Designing a nanobody against 3-phosphoglycerate kinase from Pseudomonadaceae

Target sequence: MNTNKMLCLAFAALPLSAQAFPIELEKTLNGAEVSASTQEVDFNMGAVQLVNYGQKAAECTAVFRNGPESPRTRKVTLQPGKDALLTGRFTAQVIKMRIKVTCKPV

Starting nanobody, numbered sequentially along the chain: QVQLVESGGGLVRTGGSLRLSCAASGSLSGLFVMKWYRQAPGLQREWIATIMINGGTVYASSVEGRFTGSRENEETVYLYLNNLEPEDTAVYYCEVTDYARGRSYWGQGTQVTVSS

Structure prediction before any mutation:
Amino acid sequence: MNTNKMLCLAFAALPLSAQAFPIELEKTLNGAEVSASTQEVDFNMGAVQLVNYGQKAAECTAVFRNGPESPRTRKVTLQPGKDALLTGRFTAQVIKMRIKVTCKPV
Amino acid sequence: QVQLVESGGGLVRTGGSLRLSCAASGSLSGLFVMKWYRQAPGLQREWIATIMINGGTVYASSVEGRFTGSRENEETVYLYLNNLEPEDTAVYYCEVTDYARGRSYWGQGTQVTVSS
């Protein structure tokens, strides 16, 4: 009789640190003055926040990758002082997401 | 509906310091960003700081090194104004952008006056 297994399962709920997947961010800014920060939004969805802290507009492209799934591409033009949140949602659970942000001043 | 309340403004002498706060209440999504702006008399509103989703801060060049933003909790942020100059006299505004809802909300502002 495995009644004791239910008690063991109750304490196993303590560690939640493994829920967030790592995000590898690569930036190529080409002189654009843009800050980027990433965050897991859901088990299958990541985000990158972009902030233009410069004095010229910046055109940015973010490419989100999850293993063999088709990449998700987002594009935004940010005026000085503006921000945007770009997201990539996949069909499978994400174990590690890769985001490449490429910007240029315009 | 989201309501923003700025506080902490006042009159201060050149070289002085103030702490501004902005508190959001109401139905924000879990995915939003808070920003500071200011508007001096006769001028357009100027972006000065963004407190990013992960808590990092980004500043306009006009205030970098003198102003410091921080997050108290998910819905309350501070802006520390140091080494104030008369040119910093403005109404300071907080804005929140709720990314999931695609909406921005503004407070009514708090006056900062820097005397010589």

All structures here are computed, so every effect on binding is a prediction and not a measurement.

1. In CDR3 of the starting nanobody, the first parent sequence, Y99 hydrogen-bonds to target Q49 and D83 and lies against A84 and L85. What does Y99->F do? Result: The mutant is predicted to bind much more weakly. F99 keeps only the contact with L85. Phenylalanine is tyrosine without the hydroxyl, so that group probably anchors the ring to the polar target residues.

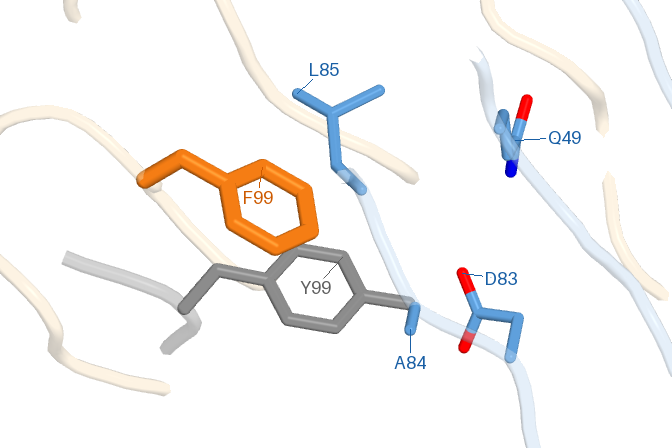
Y99->F beside target Q49, D83, A84 and L85, with the old side chain in gray, the new one in orange and target residues in blue. Only one of the repeated predictions is pictured each time, with dashes for its possible hydrogen bonds; the discussion ignores those that don't recur across predictions.

2. L31 in CDR1 rests on the target's hydrophobic V41 and L85. How does L31->P fare? Result: It underperforms badly in silico, and no reliable bound arrangement emerges. Proline has less reach than leucine and restricts the backbone, either of which could spoil the fit.

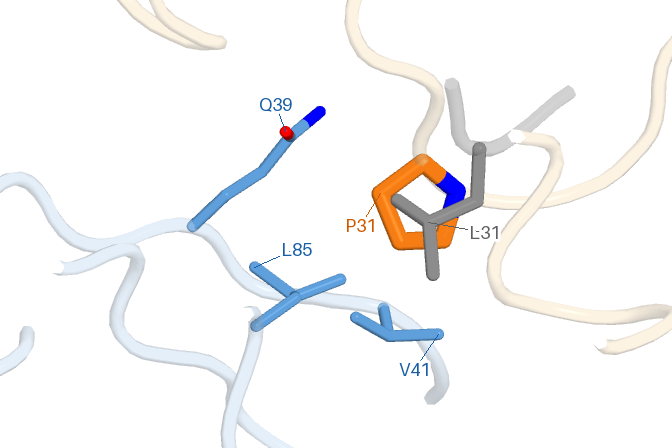
L31->P with target Q39, V41 and L85.

3. M52 in CDR2 lies across target S35, A36, S37, Q49 and V51. What follows from M52->Y? Result: Binding is predicted to weaken. Y52 hydrogen-bonds to target S35 and still touches S37, Q49 and V51, while the backbones of binder G30 and F32 gain bonds to target Q39 and Q49. However, binder I53 and Y99 lose their hold on Q49. The rigid ring seems to shift the interface, costing more than the new bonds repay.

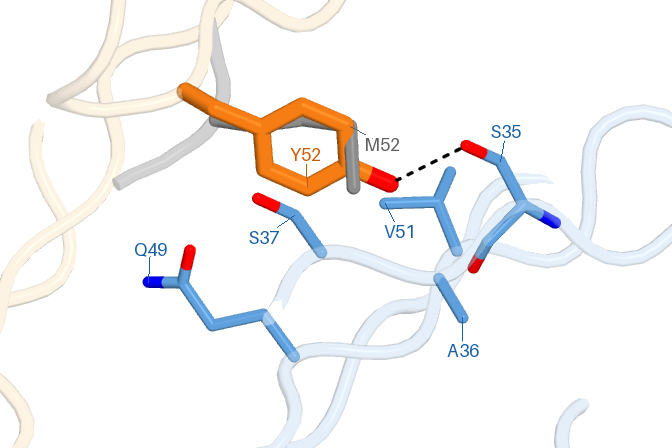
M52->Y with target S35, A36, S37, Q49 and V51.

4. Binder L31 touches target V41 and L85, K35 in CDR1 forms a salt bridge with target D83, and Y99 bonds to Q49 and D83. What is the effect of L31->Y + K35->Q + Y99->F? Result: This mutant is expected to be a far weaker binder, and its placement on the target is uncertain. Y99->F is already costly alone, so the effects of the other substitutions cannot be separated.

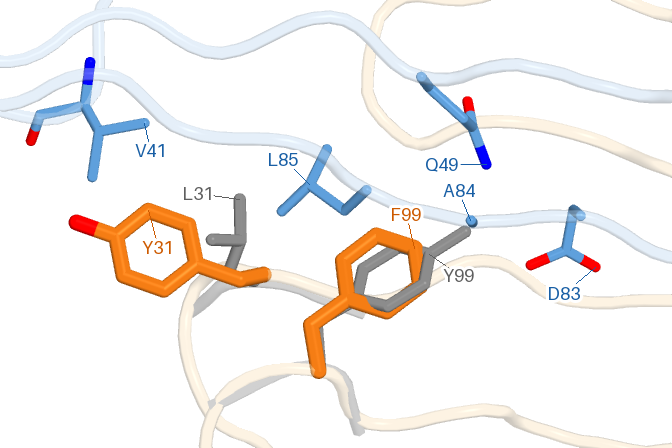
Y99->F and L31->Y, overlaid on the parent's pose, with target V41, Q49, D83, A84 and L85.

5. Binder Y99 meets both polar Q49 and D83 and nonpolar A84 and L85 on the target. What happens with Y99->L? Result: The substitution is computed to be highly unfavorable, with no dependable pose. Leucine is hydrophobic but has neither ring nor hydroxyl, and so presumably leaves the polar partners unsatisfied.

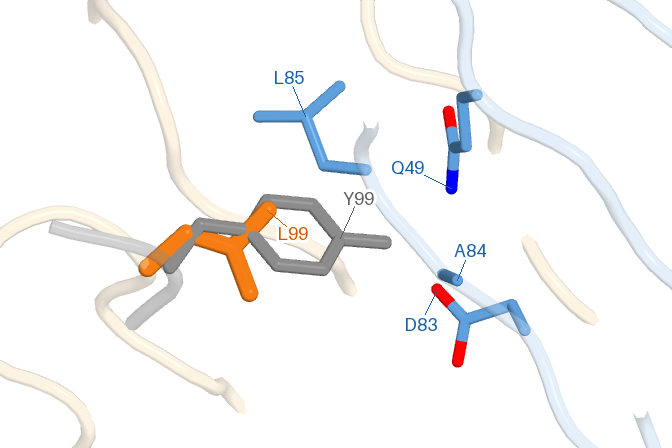
Y99->L with target Q49, D83, A84 and L85.

6. I53 in CDR2 contacts target Q39 and Q49, bonding to the latter through its backbone. Binder L31 covers V41 and L85, and Y99 bonds to Q49 and D83. How does L31->F + I53->E + Y99->V compare with the parent sequence? Result: It is predicted to impair binding severely, and the complex cannot be modeled with confidence. Losing the tyrosine may be enough, though this mutant isolates none of its substitutions.

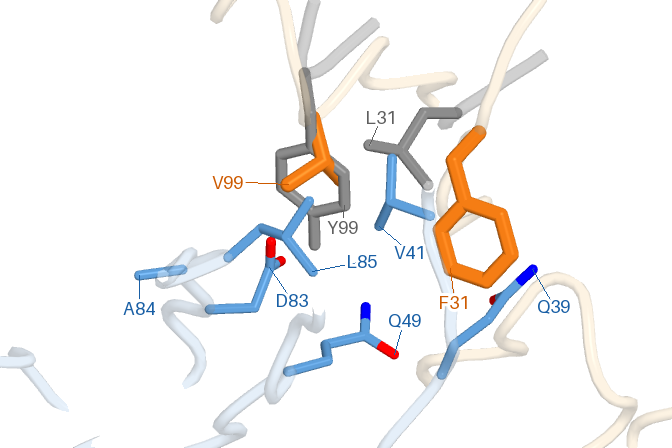
Y99->V and L31->F, overlaid on the parent's pose, with target Q39, V41, Q49, D83, A84 and L85.

7. T50 in CDR2 sits against target V51. What does T50->R do? Result: Predicted binding falls sharply, and the nanobody finds no convincing position. A long, charged side chain probably cannot fit where a compact threonine meets a nonpolar valine.

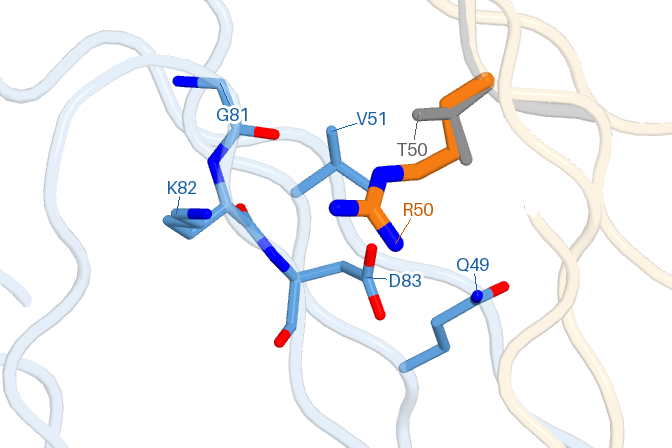
T50->R, overlaid on the parent's pose, with target Q49, V51, G81, K82 and D83.

8. Binder Y99 reaches target Q49 and D83 with its hydrogen bonds and also touches A84 and L85. How does Y99->T fare? Result: The mutant strongly underperforms in silico and has no trustworthy pose. Threonine has a hydroxyl too, but holds it near the backbone, probably too far from the tyrosine's partners.

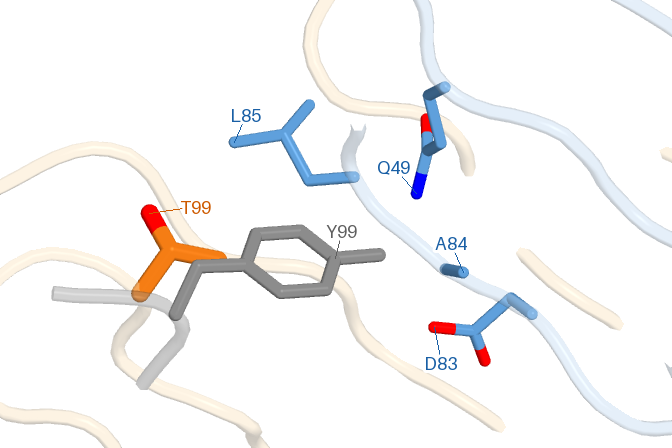
Y99->T, overlaid on the parent's pose, with target Q49, D83, A84 and L85.

9. Binder M52 spans the target strand S35 to S37, along with Q49 and V51. What follows from M52->R? Result: A much weaker binder is expected, with its docking left unresolved. Arginine is flexible like methionine, but brings bulk and charge to an uncharged patch. Together with the tyrosine mutant, this suggests a preference for a slender, nonpolar chain.

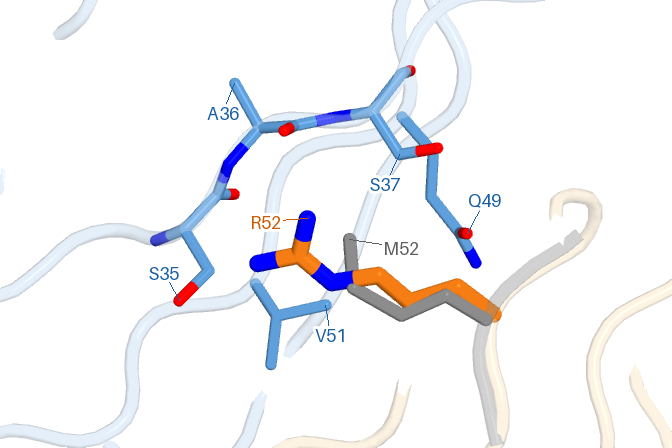
M52->R, overlaid on the parent's pose, with target S35, A36, S37, Q49 and V51.

10. Binder L31 lies on target V41 and L85, K35 pairs with D83, and Y59 in CDR2 only grazes target Y53. What is the effect of L31->E + K35->Y + Y59->H? Result: The combination is computed to be very unfavorable and yields no reliable complex. Putting an acid on a hydrophobic patch and removing a salt bridge are both plausible causes, but neither is tested alone.

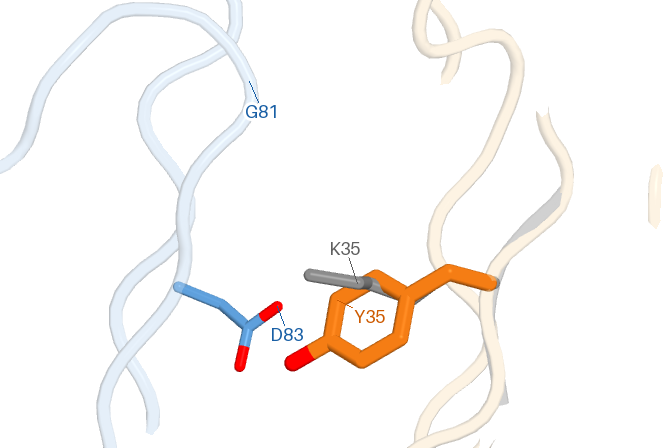
K35->Y, overlaid on the parent's pose, with target G81 and D83.

11. V33 in CDR1 makes only glancing contact with target Q49 and D83. What does V33->T do? Result: The mutant is predicted to bind more tightly and becomes the parent sequence. T33 hydrogen-bonds to Q49, although binder K35 no longer packs closely against D83. Threonine keeps valine's branched shape while exchanging a methyl for a hydroxyl, which likely suits these polar neighbors.

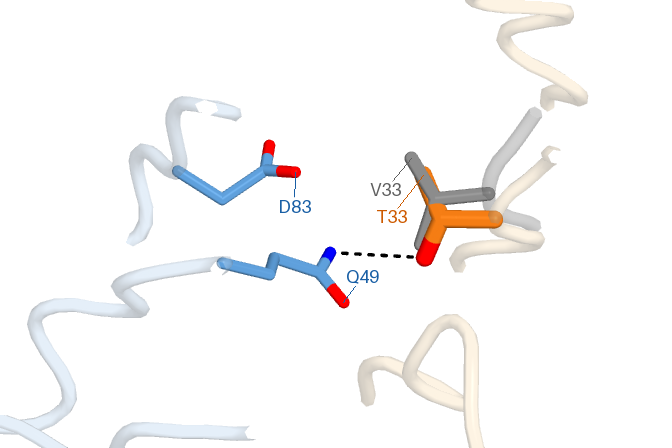
V33->T with target Q49 and D83.

12. In the parent sequence, now carrying T33, L31 still rests on target V41 and L85. How does L31->F fare? Result: It underperforms in silico. F31 touches the same residues, but binder I53 loses contact with target L85. The larger ring may disturb nearby packing, so hydrophobicity alone does not seem sufficient here.

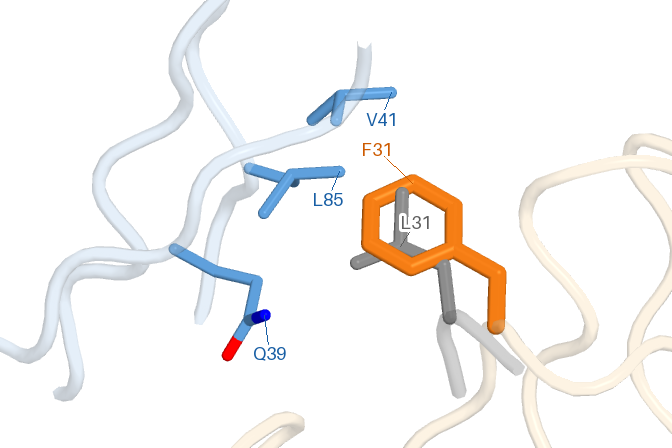
L31->F with target Q39, V41 and L85.

13. Binder I53 now lies against target Q49 and L85 and keeps its backbone hydrogen bond to Q49. What happens with I53->L? Result: Predicted binding is essentially unchanged, and the parent sequence keeps I53. L53 makes the same contacts, while binder M52 slips off target A36. A backbone bond does not require a particular side chain, which may explain why the isomer is tolerated.

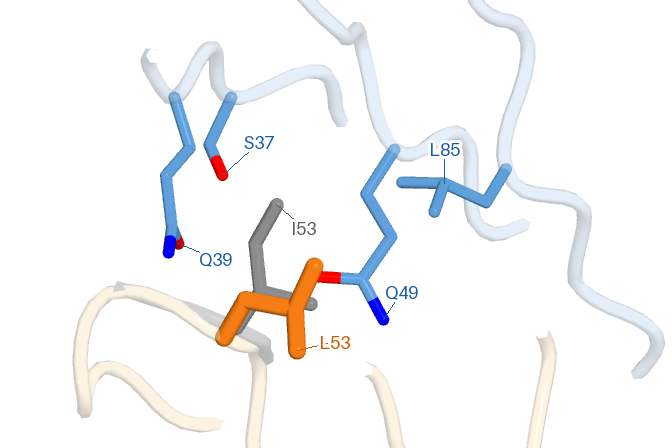
I53->L with target S37, Q39, Q49 and L85.

14. Binder L31 contacts target V41 and L85, T33 bonds to Q49, and Y99 now bonds to D83 and touches L85. What follows from L31->I + T33->M + Y99->M? Result: The mutant is predicted to bind far more weakly, and its pose is in doubt. The methionines remove hydroxyls that bond to the target, a likely cost, though no single substitution can be blamed.

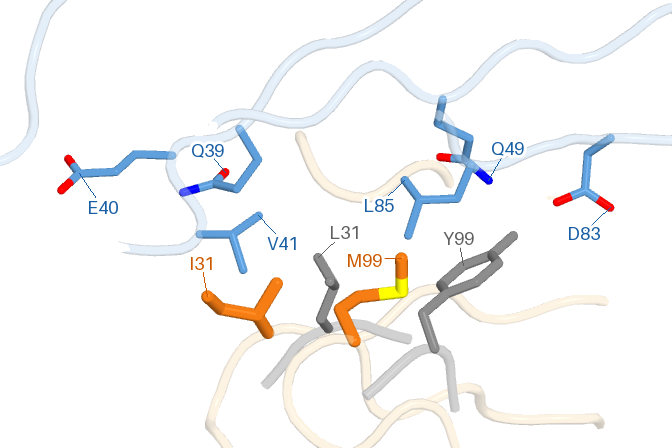
Y99->M and L31->I with target Q39, E40, V41, Q49, D83 and L85.

15. N54 in CDR2 hydrogen-bonds to target S37. What does N54->Y do? Result: It is predicted to impair binding greatly. Y54 gives up S37 and lies on target Q39, V41, A47 and L85. Binder L31 loses V41, M52 loses S35 and A36, and binder K35 ends up near the like-charged target K82. The ring appears to compete for the patch L31 occupies and pull the interface out of register.

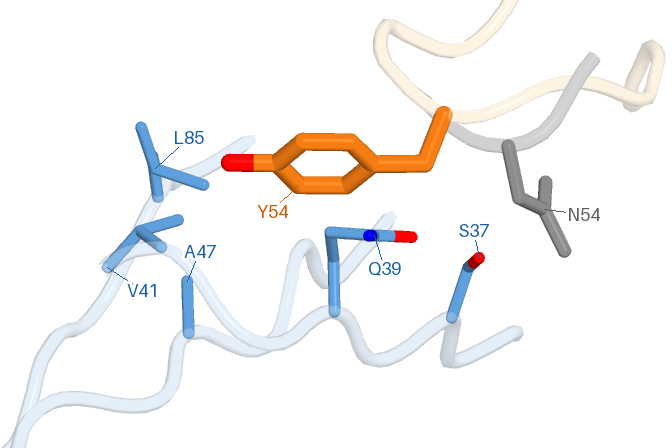
N54->Y with target S37, Q39, V41, A47 and L85.

16. With binder N54 bonded to target S37 in the parent sequence, how does N54->D fare? Result: This mutant outperforms in silico, and D54 is carried forward with T33. Aspartate stays against S37, though without the hydrogen bond in this model. Its similar size probably preserves the fit, but the contacts do not explain the gain.

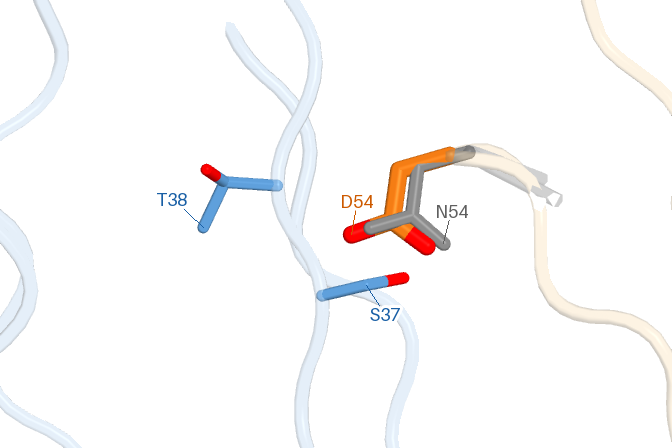
N54->D with target S37 and T38.

17. Binder Y99 bonds to the acidic target D83 and lies against L85. What is the effect of Y99->R? Result: The substitution is computed to be strongly unfavorable, leaving no credible bound pose. Arginine could in principle pair with D83, but like the other replacements it lacks a hydroxyl held at the end of a rigid ring, which seems to be what this site needs.

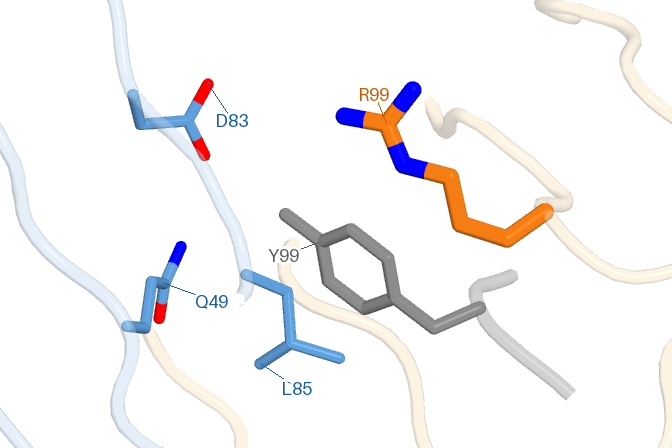
Y99->R, overlaid on the parent's pose, with target Q49, D83 and L85.

18. Binder L31 now touches target Q39, V41 and L85, T33 bonds to Q49, and D54 rests on S37. What happens with L31->V + T33->G + D54->N? Result: The mutant is expected to be a much weaker binder. V31 reaches only L85, G33 has no stable contact, and N54 merely brushes S37, T38 and Q39. Binder G30 also loses a backbone bond to target Q39, and I53 leaves S37 and L85. Shortened side chains and the reversal of an earlier gain may all contribute.

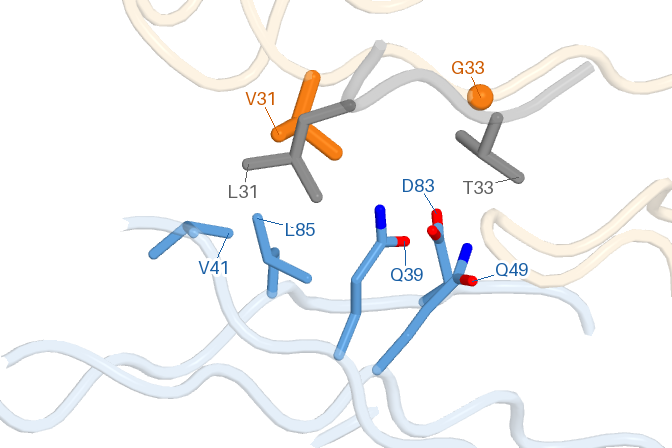
L31->V and T33->G with target Q39, V41, Q49, D83 and L85.

19. G30 in CDR1 bonds through its backbone to target Q39. Binder I53 touches S37, Q39, Q49 and L85, with a backbone bond to Q49, while G56 in CDR2 has no lasting contact. What follows from G30->R + I53->M + G56->K? Result: The combination is predicted to improve binding, and all three substitutions are kept. R30 hydrogen-bonds to the backbone of target V41, M53 retains Q39 and Q49 and the backbone bond, and K56 makes no stable contact. Binder D54 gains a hydrogen bond to target S37, and Y99 regains A84. The loops may settle more favorably, but the credit cannot be assigned to any one substitution.

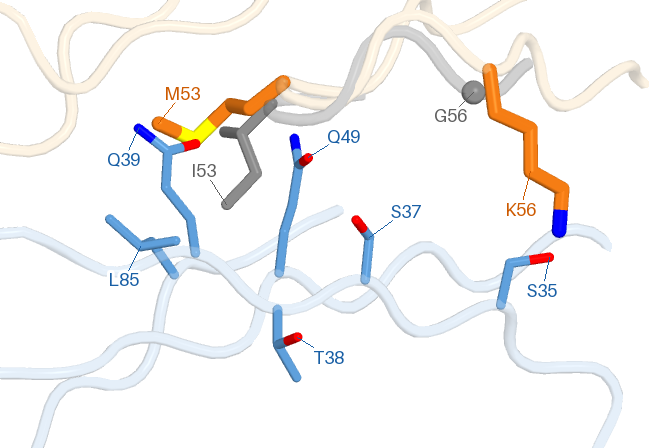
I53->M and G56->K with target S35, S37, T38, Q39, Q49 and L85.

The best design overall carries G30->R + V33->T + I53->M + N54->D + G56->K. Its interface is modeled with confidence, and it is predicted to bind much more tightly than the starting nanobody.

Final sequence: QVQLVESGGGLVRTGGSLRLSCAASGSLSRLFTMKWYRQAPGLQREWIATIMMDGKTVYASSVEGRFTGSRENEETVYLYLNNLEPEDTAVYYCEVTDYARGRSYWGQGTQVTVSS

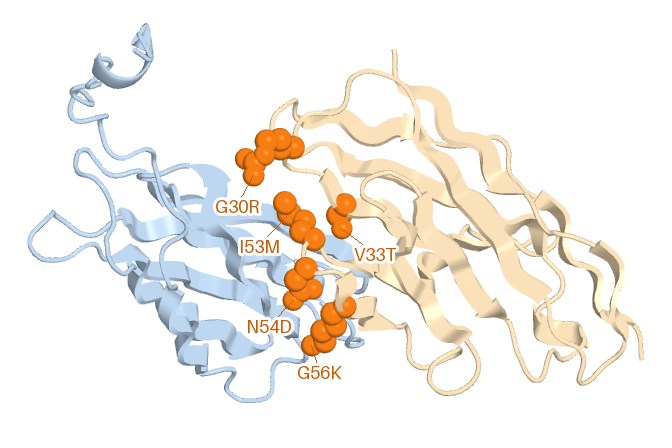
The whole final complex, with the target in pale blue, the binder in pale orange and the side chains that differ from the start as orange spheres.

The predictions favor a binder that supplies hydrogen bonds to target Q49 and D83 and fits closely over the nonpolar residues around them. Tyrosine is preferred at binder position 99, where it bonds to both and lies on A84 and L85, and every replacement tried alone carries a large predicted cost. A small hydroxyl-bearing threonine at 33 and the backbone at 53 also engage Q49. K35 supplies the salt bridge to D83, although it is never changed alone.

For packing, the models favor leucine at binder position 31 on target V41 and L85, compact threonine at 50 on V51, and flexible methionine at 52 across S35 to S37, Q49 and V51. Binder framework W47, on target Y53 and G81, and binder V58, on V51 and Y53, hold their contacts but remain untested. Position 54 does best with a short, acidic aspartate beside target S37. Position 53 accepts isoleucine or leucine, while M53, R30 and K56 are supported only as a group.

The predictions argue against aromatic rings at binder positions 31, 52 and 54, proline at 31, and arginine at 50, 52 or 99. New contacts are no guarantee of a gain, since the tyrosines at 52 and 54 both make some while disrupting others, and both are computed to be unfavorable.